Scientist: A tryptophan in a loop stands out at this site on the PEPxxWA-CTERM sorting domain-containing protein from Bradyrhizobium.

The target sequence is: MKSLKAMVTAAALAFGAICANPISSAHADIIWNLSDLQFVLPNGSSDGGTLNGTFAINVYGYNGPVHIVTTTGIAMTGDVYTGVWNSNINNPTDTVTIFLSDGLAYQRYIQLTFANPLTVPGVDAIVGGAGGQSFECNNWSCSGGIRYIADGAVAISSAVPEPSSWAMMCLGFAAVGFLAFQRKRKVAVGI

The starting minibinder is: SSEKEAAIRKVEIALEYGRIVLKDLEEGESLEEVVKNLNILRPPDPAAIDLILYIIFGETGEYRSVEEVKEELRKMIENLEKELEELQ

The two are predicted to dock like this:
Amino acid sequence: MKSLKAMVTAAALAFGAICANPISSAHADIIWNLSDLQFVLPNGSSDGGTLNGTFAINVYGYNGPVHIVTTTGIAMTGDVYTGVWNSNINNPTDTVTIFLSDGLAYQRYIQLTFANPLTVPGVDAIVGGAGGQSFECNNWSCSGGIRYIADGAVAISSAVPEPSSWAMMCLGFAAVGFLAFQRKRKVAVGI
Amino acid sequence: SSEKEAAIRKVEIALEYGRIVLKDLEEGESLEEVVKNLNILRPPDPAAIDLILYIIFGETGEYRSVEEVKEELRKMIENLEKELEELQ
Repeated sequence: MKSLKAMVTAAALAFGAICANPISSAHADIIWNLSDLQFVLPNGSSDGGTLNGTFAINVYGYNGPVHIVTTTGIAMTGDVYTGVWNSNINNPTDTVTIFLSDGLAYQRYIQLTFANPLTVPGVDAIVGGAGGQSFECNNWSCSGGIRYIADGAVAISSAVPEPSSWAMMCLGFAAVGFLAFQRKRKVAVGI
Repeated sequence: SSEKEAAIRKVEIALEYGRIVLKDLEEGESLEEVVKNLNILRPPDPAAIDLILYIIFGETGEYRSVEEVKEELRKMIENLEKELEELQ
């Protein structure tokens, strides 16, 4: 843990300089649509509740707007989710897992786990099933209730219009000159 | 049961991180430094770390004030202590 700050800073500065380029200022959001996802209980039987809505993520893994609505079922009442954990420009989200919040970070949340990175548009399977990796919890420990996204669920993305991304890539090549230096960077992890 | 034990561990992990971050902020550590350290520690405990990162940024993705973060951490800790009590 001692002087790890410098190693993380070097990687973050290179990424931040590219992301701050005005040519990439358009929100290159991938809008993921969730339609009529069904919930199951821990024993696999139907909960009766459903999930609908959208969330956005850009091609670099940073979160955008969220609007997801769940309905009341056996395990819990419905709720509205407009937040996402770890949703800031300085810390990209996990590209296969997203945590959705109803504005009370320590109460109710949704975890969605996907088969493929959320940074790649198209159709993405949700890793579901009872006891699985995609669920809604009524409190942090899930002791207040849990319900799982049923198997077979998918999210479908639509591309957000933006300026040509190859123009951004061409400008990014201005930094290629640093390739005359070495390659490997390591980010040590620890307390 | 093993399900109850797992729920207890999940609450205890989030409490540990929440209390450490609150202490660091009370001692004058910046939010930027806290976020950097949380990201380094994230791989073993991603859910708990991501919960605290959400408290720091909220729904906007911009840093909240240190005082807002401390207040939300205190609320989180209080709520998790209640969950732990009910589990035991």

Colleague: That is the target's Trp140. All structures here are models, and computation alone decides whether a mutation helps, hurts or leaves binding unchanged.

Scientist: The first trial is A14E/I40D/K75F. Binder Ala14 touches target Trp140, Lys75 touches target Tyr106, and Ile40 has no steady partner. What happens?

Colleague: It is predicted to impair binding severely, leaving no reliable pose. A charge against tryptophan may be costly, though any of the mutations could be responsible.

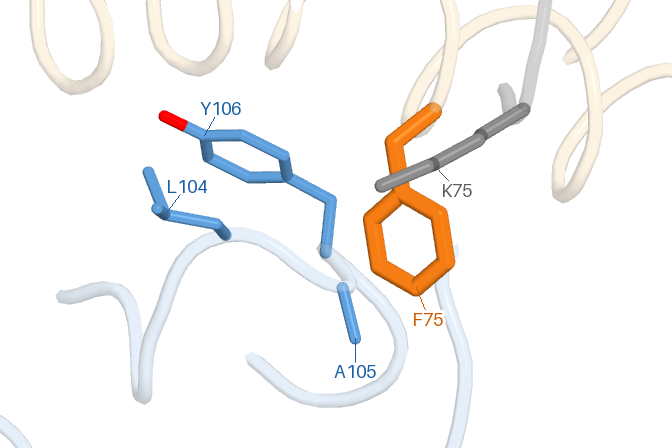
K75F near target Ala105 and Tyr106, with the old side chain gray, the new one orange and target residues blue. These views use one predicted model apiece and draw its polar contacts as dashes; the text goes by what most predictions agree on, which may be fewer bonds.

Scientist: What about A14V/K75H, beside the same rings?

Colleague: Predicted binding is essentially unchanged, so the baseline stays. The pose shifts, but both residues keep their partners, suggesting room for modest substitutions.

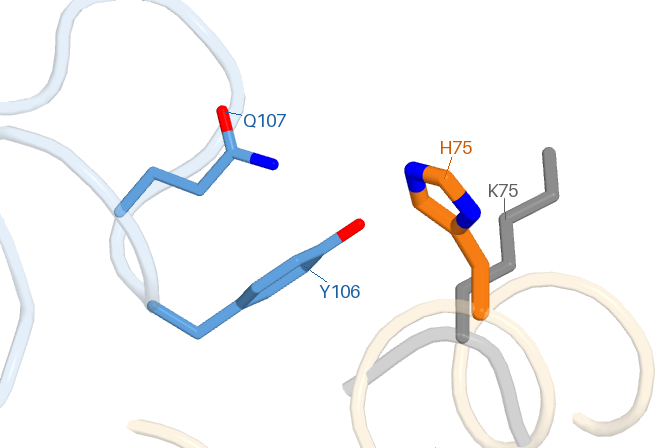
K75H near target Tyr106 and Gln107.

Scientist: In L53K/N79A, binder Leu53 rests on target Asn86, while Asn79 touches target Tyr106 and hydrogen-bonds to its backbone.

Colleague: The pair is predicted to improve binding and becomes the baseline. Lys53 has no steady contact, Ala79 still touches Tyr106, and binder Glu83 gains a hydrogen bond to target Asn139. The binder shifts, perhaps into a better seat.

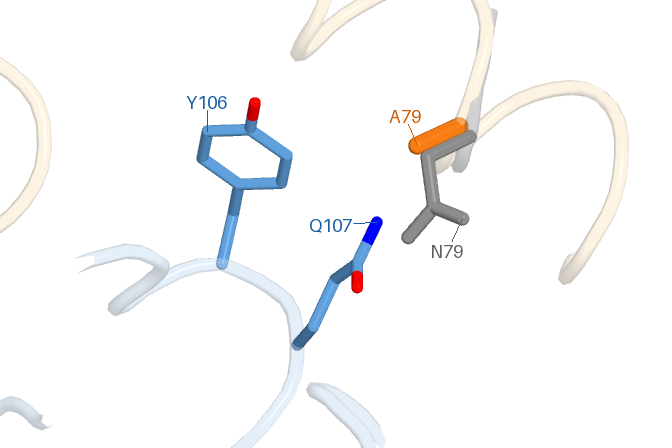
N79A near target Tyr106 and Gln107.

Scientist: And V11Y/A14W/G58Y? Binder Val11 grazes target Trp140 and Ser141, Ala14 meets Trp140, and Gly58 has no regular partner.

Colleague: These are predicted to impair binding greatly, and no dependable pose emerges. Large rings on the first helix may crowd the target's loop.

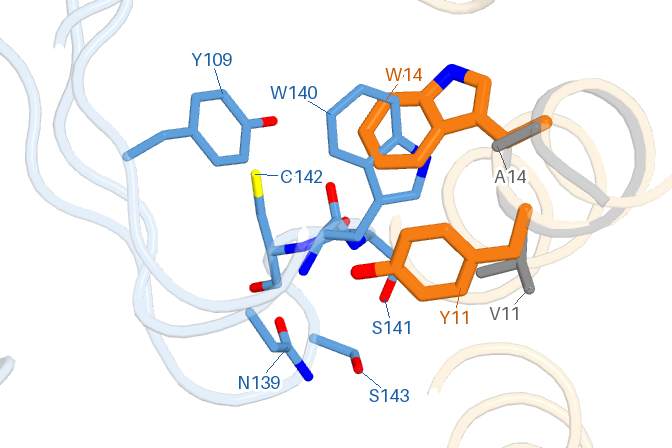
V11Y/A14W overlaid on the earlier pose, near target Trp140 and Ser141.

Scientist: Next is D50N/A79G/E83D. Binder Asp50 touches target Trp85 and Asn86, Ala79 touches target Tyr106, and Glu83 hydrogen-bonds with target Asn139, Trp140 and Ser141.

Colleague: Conservative as it looks, this is predicted to impair binding sharply, with no trustworthy pose. Aspartate may fall short of the loop, and glycine may loosen the helix.

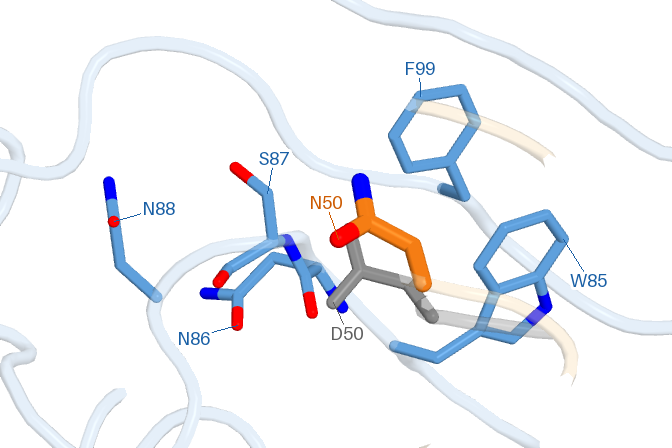
D50N near target Trp85, Asn86 and Ser87.

Scientist: How about K10E/E59A/E83K? Binder Lys10 and Glu83 both engage target Trp140 and Ser141, and Glu59 hydrogen-bonds to target Thr82.

Colleague: The trial is predicted to impair binding heavily, and the pose becomes uncertain. Lysine at 83 cannot accept hydrogen bonds as glutamate does, which is one plausible cause.

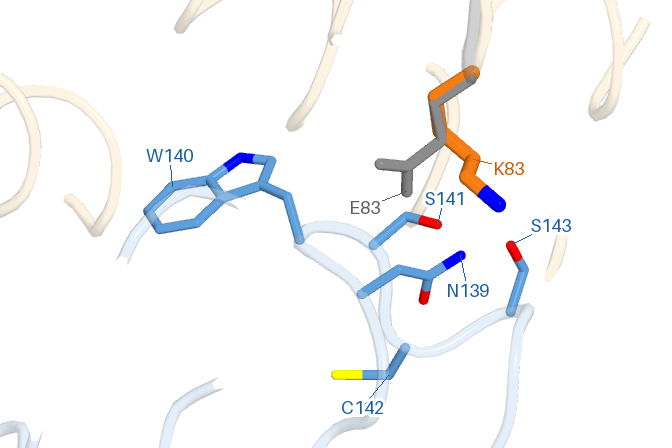
E83K overlaid on the earlier pose, near target Asn139, Trp140 and Ser141.

Scientist: In A47G/L51Y/L80K, all the original residues touch target Trp140. Binder Ala47 also meets target Phe99, and Leu51 meets target Trp85, Ala105 and Tyr106.

Colleague: This combination is predicted to impair binding badly. Tyr51 hydrogen-bonds to the Tyr106 backbone, but Gly47 loses Phe99 and Lys80 lies against Trp140. The patch probably prefers nonpolar packing.

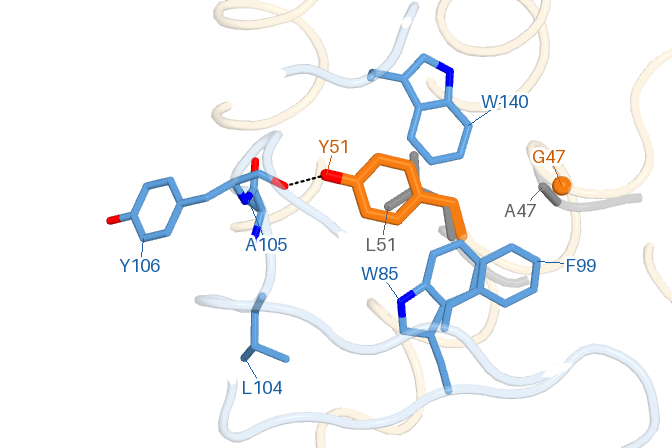
L51Y/A47G near target Trp85, Phe99, Tyr106 and Trp140.

Scientist: Then A48L/R74K/L80F. Binder Ala48 only brushes target Trp140, Leu80 rests against it, and Arg74 has no steady contact.

Colleague: They are predicted to improve binding, giving a new baseline. Leu48 now sits against Trp140, and Phe80 spans it and target Tyr106. Fuller hydrophobic packing is the likely benefit, though neither mutation is tested alone.

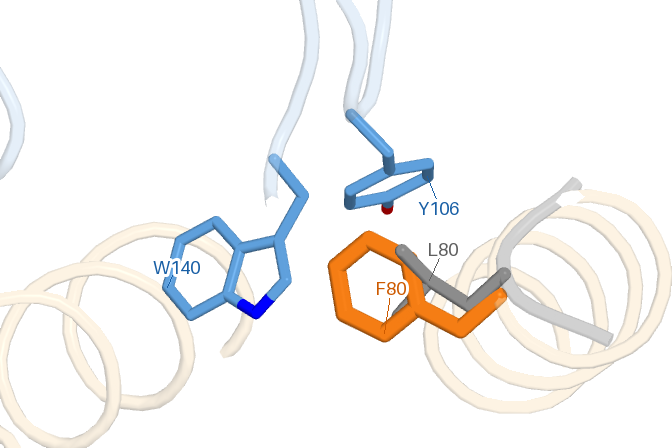
L80F near target Tyr106 and Trp140.

Scientist: What of D50L/F80V/L87Q? Binder Asp50 touches target Trp85, Ser87 and Phe99, Phe80 spans those rings, and Leu87 skims target Ser141 and Ser143.

Colleague: It is predicted to impair binding drastically, with no convincing pose. Valine probably leaves a gap between the rings, and leucine removes a polar group beside Ser87.

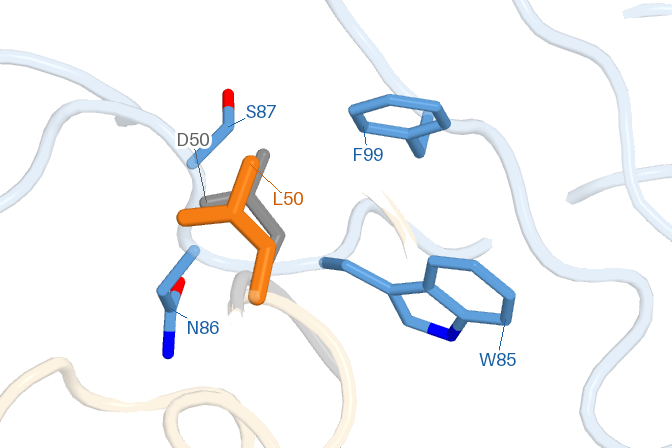
D50L overlaid on the earlier pose, near target Trp85, Ser87 and Phe99.

Scientist: In Y54N/E59D/M76E, binder Tyr54 lies on target Trp85, Glu59 grazes target Tyr62, and Met76 touches target Tyr106.

Colleague: That set is predicted to impair binding. Asn54 keeps Trp85 and Glu76 hydrogen-bonds to target Gln107, but the pose shifts and binder residues 51, 76 and 80 all leave Tyr106. The new bond seemingly cannot repay the lost packing.

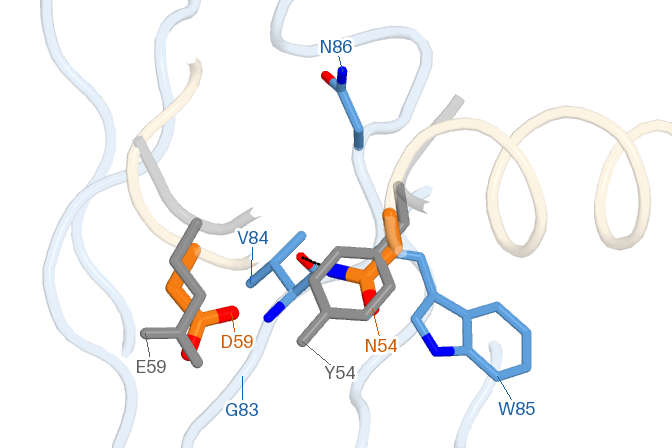
Y54N/E59D near target Val84, Trp85 and Asn86.

Scientist: And L51M/Y54N/E72L? Binder Leu51 touches target Trp85, Tyr106 and Trp140, Tyr54 touches Trp85, and Glu72 hydrogen-bonds to Tyr106.

Colleague: This is also predicted to impair binding. Met51 and Asn54 both reach target Phe99 and Ala105, so extra contacts are no guarantee. Losing the ring at 54 or the hydrogen bond from 72 may outweigh them.

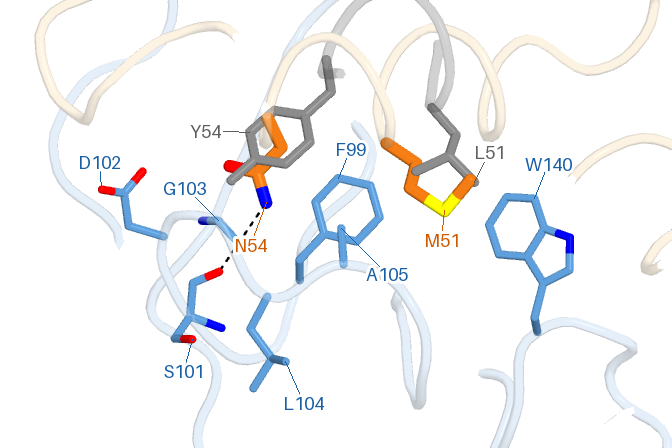
Y54N/L51M near target Phe99, Ala105 and Trp140.

Scientist: With L51F/E72V/M76Q, binder Leu51 and Glu72 start with those same contacts, and Met76 is on target Tyr106.

Colleague: The changes are predicted to impair binding. Phe51 touches target Phe99 and Trp140, and Gln76 bonds to the backbone of target Leu104, but all three positions let go of Tyr106, which may be the cost.

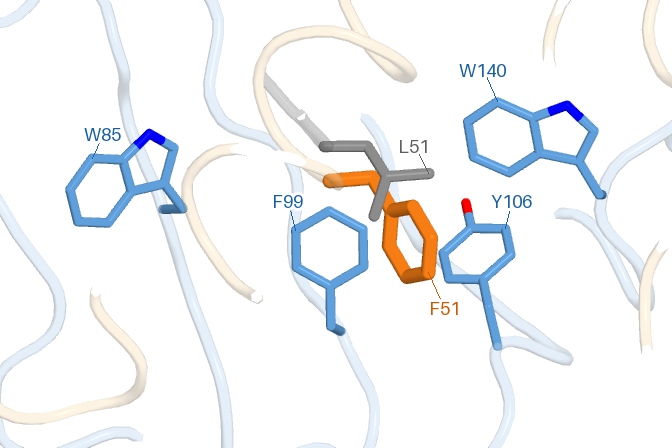
L51F near target Trp85, Phe99, Tyr106 and Trp140.

Scientist: Consider P46F/F80Y/E83V. Binder Pro46 brushes target Phe99, Phe80 spans target Tyr106 and Trp140, and Glu83 hydrogen-bonds to target Ser141.

Colleague: It is predicted to impair binding severely, and no pose can be trusted. Valine's side chain offers no hydrogen bonds, though the added ring or hydroxyl may also fit poorly.

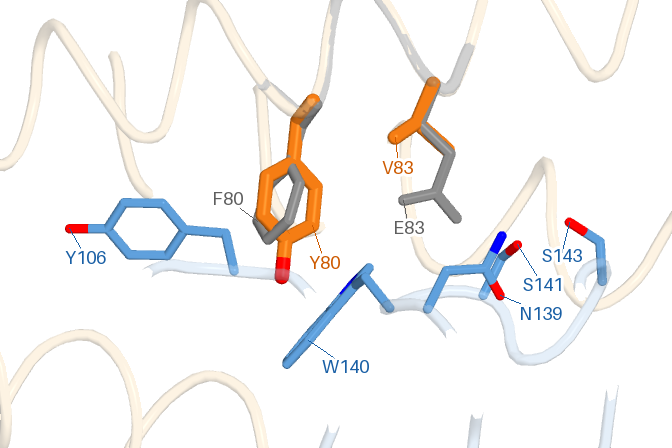
E83V/F80Y overlaid on the earlier pose, near target Tyr106, Trp140 and Ser141.

Scientist: What about A47K/D50V/E72V? Binder Ala47 touches target Phe99 and Trp140, Asp50 touches target Trp85, Ser87 and Phe99, and Glu72 bonds to target Tyr106.

Colleague: Together they are predicted to impair binding. Lys47 gains a hydrogen bond to target Tyr109, but Val50 keeps only Trp85, and binder Lys10 and Met76 lose contacts as the pose moves. The long lysine may displace the binder.

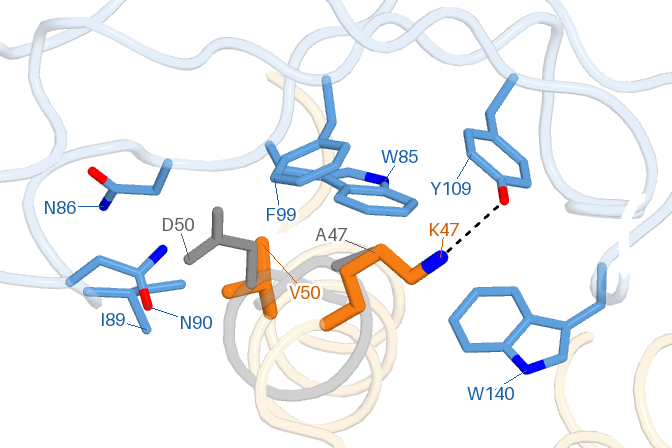
D50V/A47K near target Trp85, Phe99, Tyr109 and Trp140.

Scientist: In Y54F/A79E/E83V, binder Tyr54 rests on target Trp85, Ala79 on target Tyr106, and Glu83 bonds to target Ser141.

Colleague: This is predicted to impair binding greatly, again without a reliable pose. That follows every replacement of Glu83, which suggests an anchor, although other mutations always accompany it.

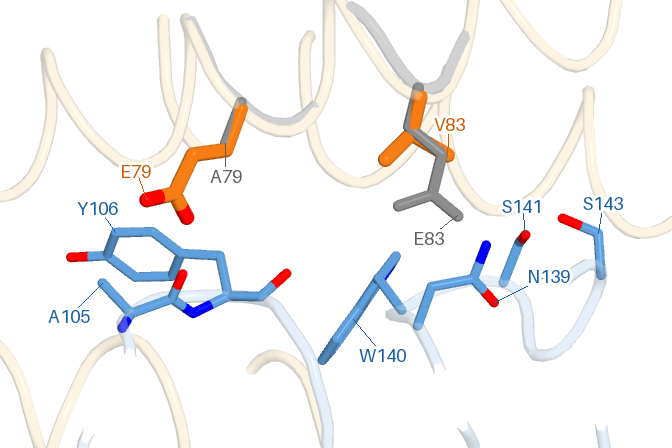
E83V/A79E overlaid on the earlier pose, near target Tyr106, Trp140 and Ser141.

Scientist: And K10L/A47M? Binder Lys10 touches target Trp140 and Ser141, and Ala47 touches target Phe99 and Trp140.

Colleague: The pair is predicted to impair binding. Met47 adds target Trp85 and Tyr109, but Leu10 hardly reaches Trp140, and binder Phe80 loses target Tyr106. Position 10 may need lysine's reach, or bulk at 47 may disturb the packing.

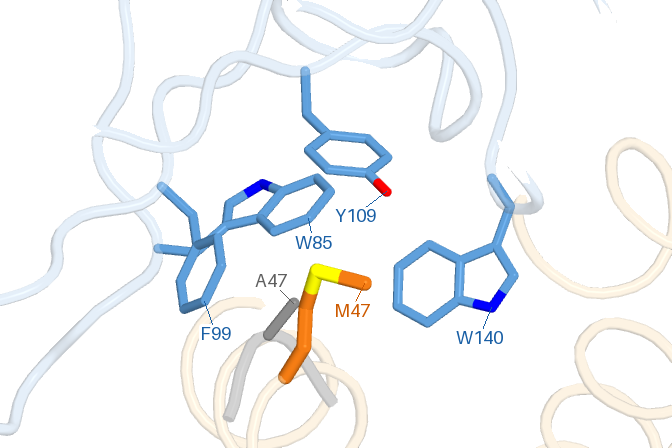
A47M near target Trp85, Phe99, Tyr109 and Trp140.

Scientist: Take I20Q/D24E/E59G. Binder Ile20 and Asp24 have no steady contacts, and Glu59 grazes target Tyr62.

Colleague: This is predicted to improve binding and becomes the baseline. Gln20 and Glu24 have no steady contacts either, and Gly59 merely brushes target Asn63 and Trp85. Their contacts don't explain the gain, though glycine might let the binder's loop settle.

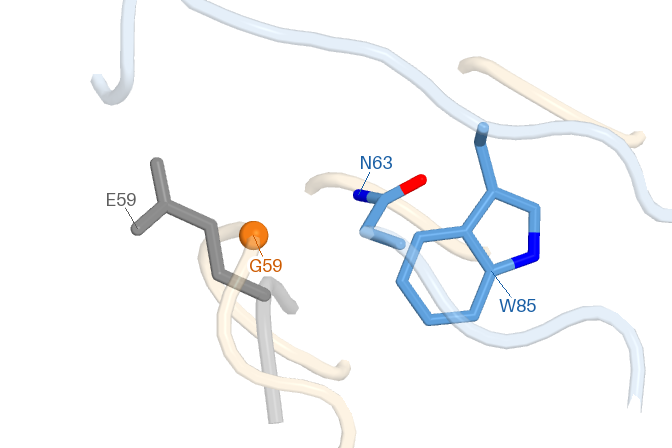
E59G near target Asn63 and Trp85.

Scientist: Which design is best overall?

Colleague: That one, carrying L53K/N79A, A48L/R74K/L80F and I20Q/D24E/E59G. It is predicted to bind far better than the start, with a confidently modelled interface.

Its sequence is: SSEKEAAIRKVEIALEYGRQVLKELEEGESLEEVVKNLNILRPPDPALIDLIKYIIFGGTGEYRSVEEVKEELKKMIEAFEKELEELQ

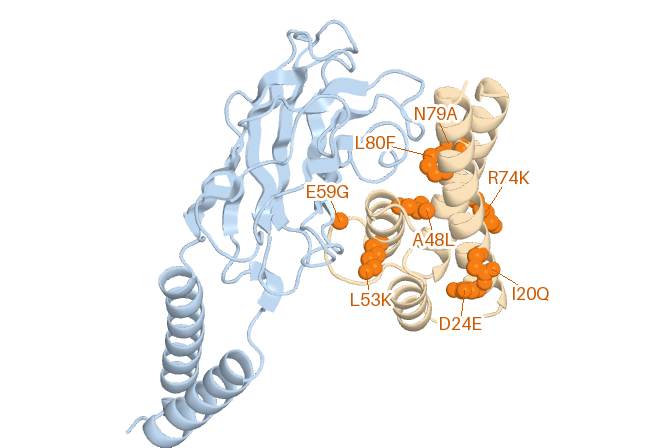
The final complex, with the target pale blue, the binder pale orange and side chains that differ from the start as orange spheres.

Scientist: So what does this target want?

Colleague: The predictions favor nonpolar packing around its Trp140 and Tyr106, from binder Leu48, Leu51, Met76 and Phe80, with alanine at 47 and 79 and a small residue at 14. Binder Tyr54 covers target Trp85 and Phe99 in the final model.

They also favor well-placed polar groups. Binder Glu83 hydrogen-bonds to target Asn139, Trp140 and Ser141, Asp50 to target Ser87 and Thr97, and Lys10 to target Tyr109, while Arg64 forms a salt bridge with target Asp102.

They disfavor replacing binder Glu83, Asp50, Leu51 or Tyr54, adding bulk at 47, putting a charge or large ring at 14, and trading Tyr106 packing for a new hydrogen bond. Because the mutations come in groups, each preference remains an inference.